User: How does a small protein grip a site that combines greasy side chains, a strand's backbone hydrogen-bonding groups and scattered charges? The target is a UspA domain-containing protein from Alcaligenaceae, and the binder is an 83-residue minibinder.

Target: MKRILIPVDGSQHAVHAVRAMLQARGYDPVERVELLTVQIPLQAGKIGRGLSQADIDAYHQEEGQAALREASALLTEAGVPFGQRVETGATAETIARVAAEIDADEIFMGTRGLGSASALFMGSVATKVLHLTALPVTLVK

Starting binder: MEMTIDEVFEKFMKVIEKFPDEPIYVIVKFPNGKRIRLRAIDAKPPKNGEPPYLGTLKVNGVKVYVNAFEDEEIAEEVLEIFR

Backbone model:
Amino acid sequence: MKRILIPVDGSQHAVHAVRAMLQARGYDPVERVELLTVQIPLQAGKIGRGLSQADIDAYHQEEGQAALREASALLTEAGVPFGQRVETGATAETIARVAAEIDADEIFMGTRGLGSASALFMGSVATKVLHLTALPVTLVK
Amino acid sequence: MEMTIDEVFEKFMKVIEKFPDEPIYVIVKFPNGKRIRLRAIDAKPPKNGEPPYLGTLKVNGVKVYVNAFEDEEIAEEVLEIFR
């Protein structure tokens, strides 16, 4: 049975990756899913002036929980064991690091929609993850 | 000269653009053992994980396997994208 990392950002592309994994489990049994959202650090000079570190941490937790919500609901409804993780940092590097930390067998991710950045860099997170990990990566449309 | 990871990703995007509504499953295996997969439109993986595929090719040490299920013509067109 496989342990699968699925990065999510709250977009429908990330939700589609979860649905694709659920459809594939009939062919390759899944032990556990780890849902991961990576938040881009809030910069005080842009919108965070006057905020404490505790305020910044709470902001990232709230945004991370929002990004996880729909994917978590799908896994709950399907009866799949899963964990949730909110991280802050560089997106692709964090994905590769967490995959190693949880001893993942593979990564499922959408071809688009990862990260809070615009679609102008479509797939840049995906291509960086492909460079950073030796694990099998399934790109979902 | 080996096909790079970036080139494989670009070719995956071309497959999706050319066949937006077709179930297509592609596996790319690099000489170092790395595997990158594309699963489009609810495409099911092969039951044994590898063979059988409708079409395969090798490009400068990189192996490409395509399953367009019952559509050999689509599988050949996808392979041409990688050629």
């Amino acid at each position: 049975m496989k342990r699968i990392l699925i990065p999510v950002d709250g977009s429908q592309h990330a939700v589609h990756a979860v649905r694709a994994m659920l459809q594939a489990r009939g062919y390759d049994p899944v032990e556990r899913v780890e849902l991961l959202t990576v938040q881009i650090p809030l910069q005080a000079g842009k919108i965070g002036r006057g905020l404490s570190q505790a305020d910044i941490d709470a902001y990232h937790q709230e945004e991370g929980q929002a990004a996880l919500r729909e994917a978590s609901a799908l896994l709950t409804e399907a009866g799949v064991p899963f964990g949730q993780r909110v991280e802050t940092g560089a997106t692709a590097e964090t994905i590769a690091r967490v995959a190693a930390e949880i001893d993942a067998d593979e990564i499922f991710m959408g071809t688009r929609g990862l990260g809070s950045a615009s679609a102008l860099f479509m797939g840049s997170v995906a291509t960086k993850v492909l460079h950073l990990t030796a694990l099998p990566v399934t790109l979902v449309k | 000269m080996e096909m790079t990871i970036d080139e494989v990703f670009e070719k995956f995007m071309k497959v999706i653009e050319k066949f937006p509504d077709e179930p297509i499953y592609v596996i790319v295996k690099f000489p170092n053992g790395k595997r990158i997969r594309l699963r489009a439109i609810d495409a099911k993986p092969p039951k044994n994980g590898e063979p059988p595929y409708l079409g395969t090719l090798k490009v400068n040490g990189v192996k490409v396997y395509v399953n367009a299920f019952e559509d050999e013509e689509i599988a050949e067109e996808v392979l041409e994208i990688f050629r």

Advisor: It has to cover nonpolar surface while giving buried polar groups partners. Here the binder's first helix lies against target T127, L130, H131 and L139, its second strand pairs with the target strand from V137 to K141, and the following loop reaches target Q23 and Y27. All structures and binding changes here are computed, not measured. Each mutant carries swaps in the binder and is compared with the template, the best design so far.

User: Is this binder improved by I5Y, F9Q and R35M, that is, I5→Y, F9→Q and R35→M together?

Advisor: It appears not; predicted binding worsens. In the first helix, F9 covers target G123, A126, T127 and L139, whereas Q9 keeps L139 and hydrogen-bonds to T127. Y5 retains target L130 and H131, and strand position 35 stays peripheral. Losing the ring's nonpolar cover may be the cost, though no swap is isolated.

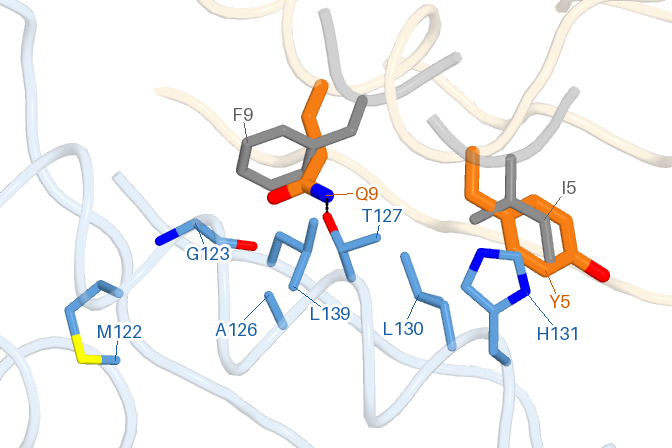
F9→Q and I5→Y near target A126, T127, L130 and H131, with old side chains gray, new ones orange and target residues blue. The close-ups each come from a single predicted structure, whose polar contacts are dashed; the discussion ignores those that don't recur across predictions.

User: Does A40→I make the association less stable?

Advisor: No, it is predicted to become more stable. On the second strand, alanine hardly reaches target K141, while isoleucine rests against it, probably using the lysine's long hydrocarbon stem. I40 joins the template.

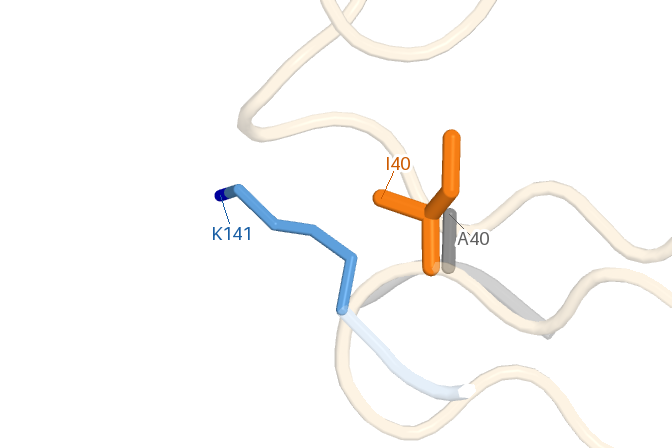
A40→I beside target K141.

User: Do I5→L and F12→K disrupt the association?

Advisor: Yes, severely, according to the model, which finds no reliable bound arrangement. In the template's first helix, I5 meets target L130 and H131, and F12 meets target L139. A charge beside that leucine is the likelier culprit, but the change of shape at position 5 may also matter.

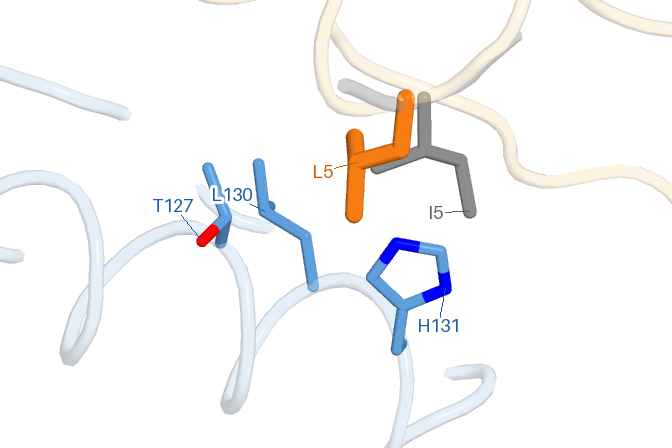
I5→L, laid onto the template's pose, near target T127, L130 and H131.

User: What do I5→H, I36→A and K47→P do to binding?

Advisor: They weaken predicted binding. H5 still meets target L130 and H131, but shortening strand residue 36 nearly removes its contact with L130. In the loop, proline gives up K47's contact with target Y27. Thinner cover at either spot could explain the decline.

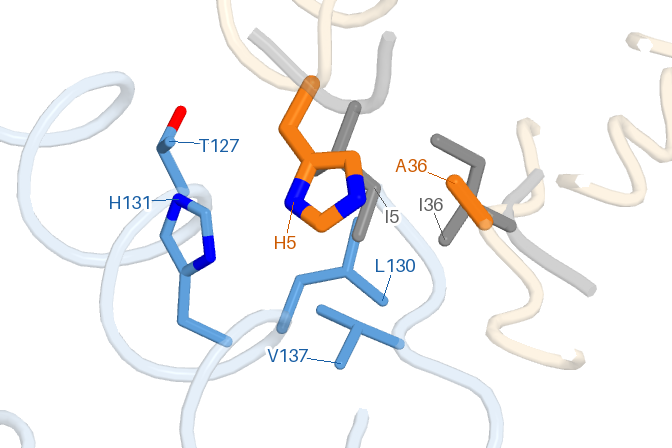
I5→H and I36→A near target T127, L130, H131 and V137.

User: Is the binder improved by I36→E and R37→Q?

Advisor: It appears not; modelled binding is far worse, and the binder shifts position. E36 leaves target L130, a poor neighbor for a carboxylate. R37 has a salt bridge to target E106 and backbone hydrogen bonds to V137 and L139, of which Q37 keeps only the V137 pairing. The strand's grip seems to loosen.

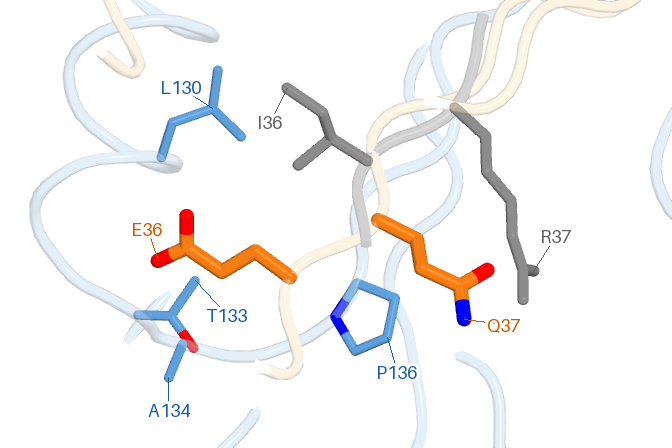
R37→Q and I36→E near target L130, T133, A134 and P136, with the old binder laid onto the new pose.

User: Do I16→E and K34→Q make the association less stable?

Advisor: Yes, in the prediction it becomes less stable. Helix residue I16 lies against target T111 and K141. Glutamate hydrogen-bonds to T111 and forms a salt bridge with target R112, while Q34 keeps the lysine's bonds to the target backbone at L130 and T133. However, binder I40 and I41 lose their hold on K141, which may outweigh the polar gains.

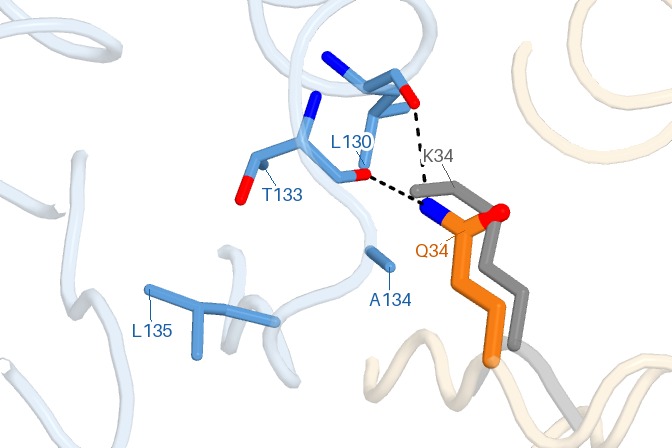
K34→Q near target L130, T133, A134 and L135.

User: Do F12→Y and V26→I disrupt the association?

Advisor: Yes, the computed association suffers. Y12 keeps target L139, reaches T111 and adds hydrogen bonds to the backbone of L139 and K141. Position 26, in the first strand, stays off the target. Binder I16, I40 and K44 each lose a contact, but it is unclear which swap is responsible.

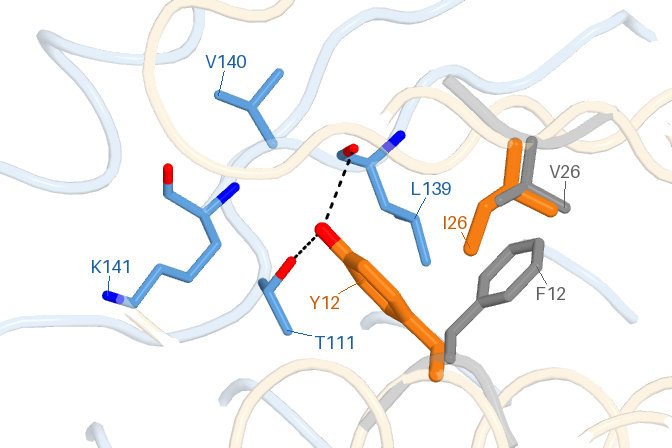
F12→Y and V26→I, with target T111, L139, V140 and K141.

User: What do I27→L, R37→H and R39→L do to binding?

Advisor: They strengthen predicted binding. H37 loses the salt bridge to target E106 but also escapes a like charge, target K2. L39 trades hydrogen bonds to target A20 and Q23 for contact with T138. Both preserve the backbone pairing, and first-strand position 27 makes no lasting contact. Smaller, less charged side chains may suit this strand, though credit is shared. All three enter the template.

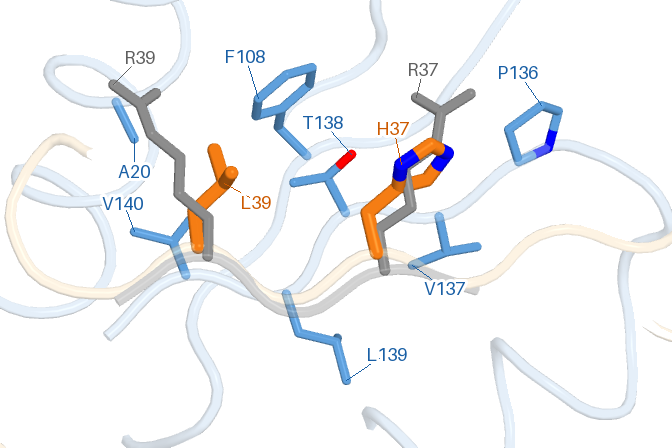
R39→L and R37→H near target A20, F108, V137, T138 and L139.

User: Is the binder improved by F12→Y with I41→N?

Advisor: It appears so in the model. Y12 makes the same contacts as in the earlier tyrosine mutant. Loop residue N41 keeps its backbone bond to target K141 and adds a hydrogen bond through its amide, although I40 loses contact there. Asparagine may make the difference, but the template has also changed since that mutant. Both swaps are kept.

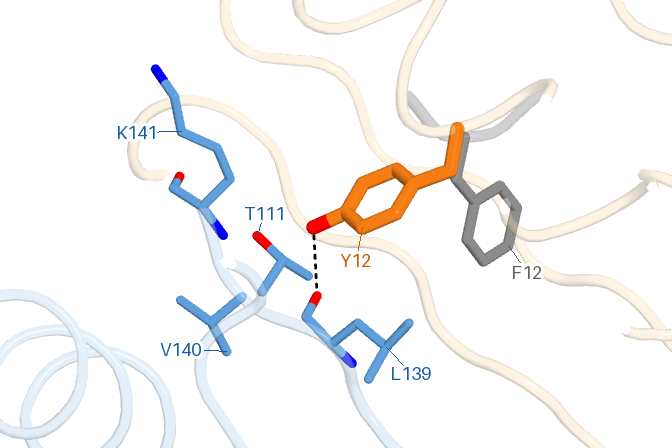
F12→Y near target T111, L139, V140 and K141.

User: Does D6→E make the association less stable?

Advisor: No, predicted stability is about the same. Either acid on the first helix touches and hydrogen-bonds to target H131, so the extra length seems to matter little. The template keeps D6.

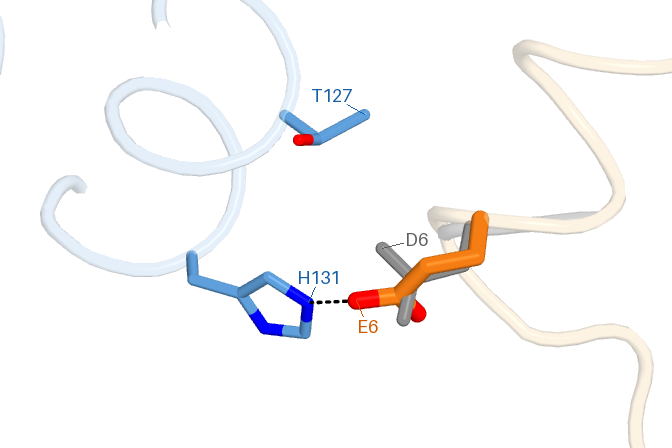
D6→E near target T127 and H131.

User: Do D42→P and E50→M disrupt the association?

Advisor: Yes, the model expects a weaker association. Both loop positions go from little or no contact to touching the target, P42 at A20 and V140, and M50 at Y27. Yet binder F9 loses target A126 and T127, and binder P45 loses target A24. The new contacts may come at the expense of fit elsewhere.

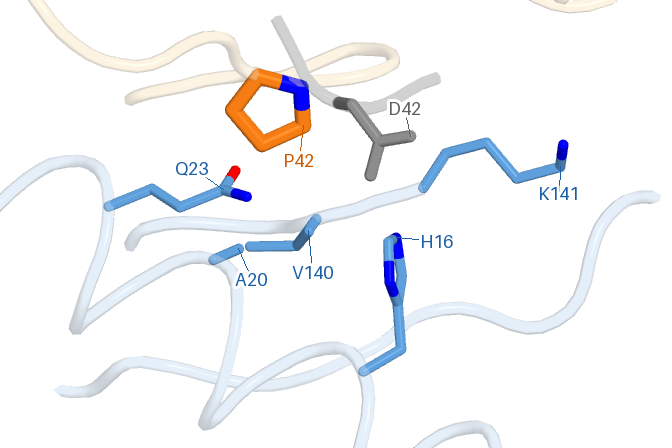
D42→P near target H16, A20, Q23, V140 and K141.

User: What do D6→Y, D42→T and K47→Y do to binding?

Advisor: They weaken predicted binding greatly, leaving no trustworthy model of the complex. Tyrosine replaces the acid that hydrogen-bonds to target H131, while loop residues D42 and K47 only graze the target in the template. That points tentatively to position 6, though both mutants that replace D42 fare badly.

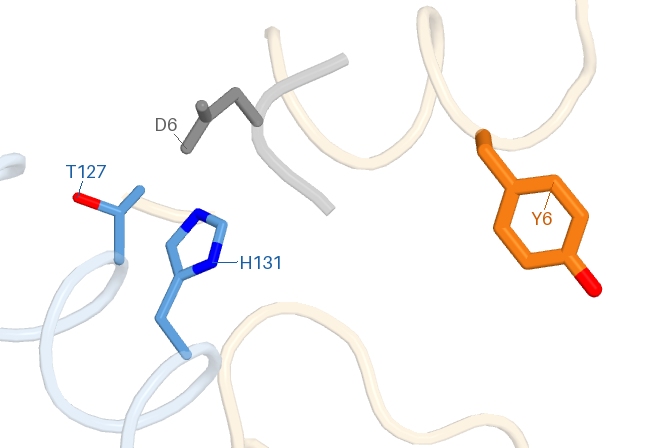
D6→Y, laid onto the template's pose, near target T127 and H131.

User: Is the binder improved by Y12→F and K34→R?

Advisor: It appears not; little changes in the prediction. F12 keeps target L139 but gives up T111 and the hydroxyl's hydrogen bonds. On the strand, R34 extends the lysine's bonds with the target backbone to A134 and L135. The effects may cancel or may both be small, and the template stands.

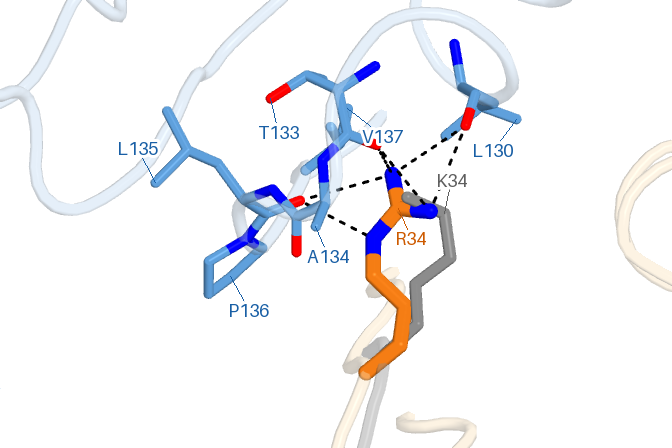
K34→R near target L130, T133, A134 and L135.

User: Do Y12→L and K44→V make the association less stable?

Advisor: No, the modelled association becomes more stable. L12 loses the tyrosine's hydrogen bonds and only brushes target L139, while binder I40 regains target K141. In the loop, K44 hardly reaches target Q23, but valine settles against both Q23 and Y27. These nonpolar contacts plausibly outweigh the lost bonds, and both swaps join the template.

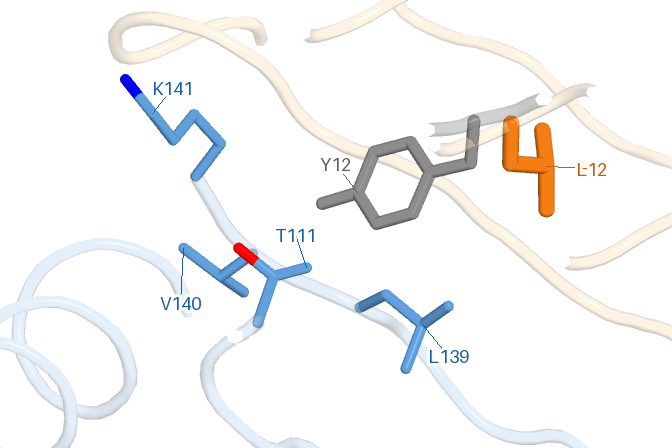
Y12→L near target T111, L139, V140 and K141.

User: Do R35→Q and K47→S disrupt the association?

Advisor: No, it is predicted to be essentially unaffected. Strand residue Q35 loses contact with target P136 but keeps the backbone bond to V137, and loop residue S47 still meets target Y27. Neither positive charge seems essential. The template is unchanged.

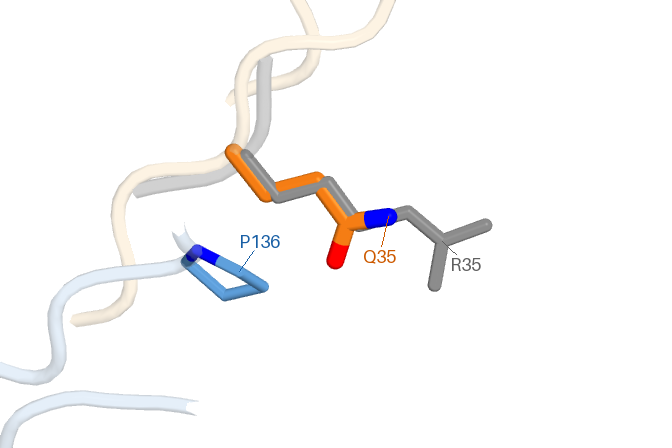
R35→Q beside target P136.

User: What do M13→Q and P45→D do to binding?

Advisor: They weaken computed binding. Helix position 13 hardly touches the target with either side chain. P45 rests on target A24, whereas aspartate makes no lasting contact, and binder K47 loses target Y27 too. Proline may hold the loop in a useful shape, though it is not tested alone.

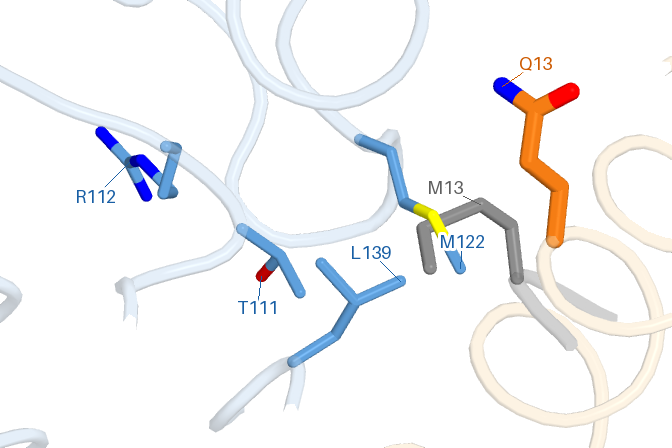
M13→Q near target T111, R112, M122 and L139.

User: Is the binder improved by D6→E, I36→V and I74→T?

Advisor: It appears not; predicted binding holds steady. E6 again hydrogen-bonds to target H131, and position 74, in the second helix, stays off the target. V36 keeps target L130 and also reaches L139. Unlike alanine or glutamate, valine seems to supply enough nonpolar bulk here. The template stays.

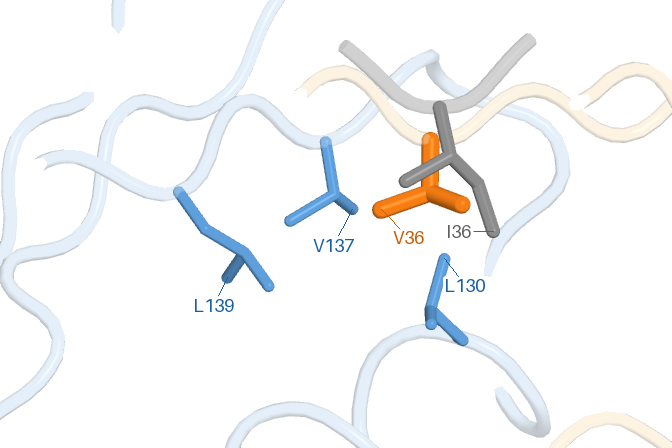
I36→V near target L130, V137 and L139.

User: Which design comes out best?

Advisor: The current template, which carries F12→L, I27→L, R37→H, R39→L, A40→I, I41→N and K44→V relative to the start. It is predicted to bind far better than the starting binder, with a confidently modelled interface.

Final binder: MEMTIDEVFEKLMKVIEKFPDEPIYVLVKFPNGKRIHLLINDAVPPKNGEPPYLGTLKVNGVKVYVNAFEDEEIAEEVLEIFR

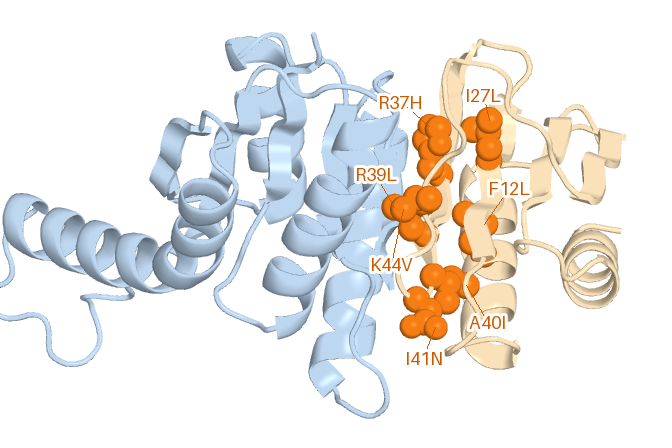
The final complex, with the target pale blue, the binder pale orange and side chains that differ from the start as orange spheres.

User: What does this target want from a binder?

Advisor: The predictions favor a strand whose backbone, at binder positions 35, 37, 39 and 41, pairs with target V137, L139 and K141. Histidine at 37 and leucine at 39 suit the area around target T138, and a lysine or arginine at 34 can bond to the target backbone near T133.

Around that pairing, they favor nonpolar cover: binder I5, F9 and an isoleucine or valine at 36 over target L130 and its neighbors, I16 and I40 against target K141, and V44 and P45 along target Q23, A24 and Y27. Position 6 suits either acid facing target H131, and position 12 accepts leucine or an aromatic ring.

They argue against charge at binder 12, 16 or 36, alanine at 36, a polar residue at 9, and replacing P45 or D42. Those warnings come from combined swaps, so they are less certain than the lone gain from A40→I. Extra hydrogen bonds or salt bridges do not reliably help when existing contacts are lost along the way.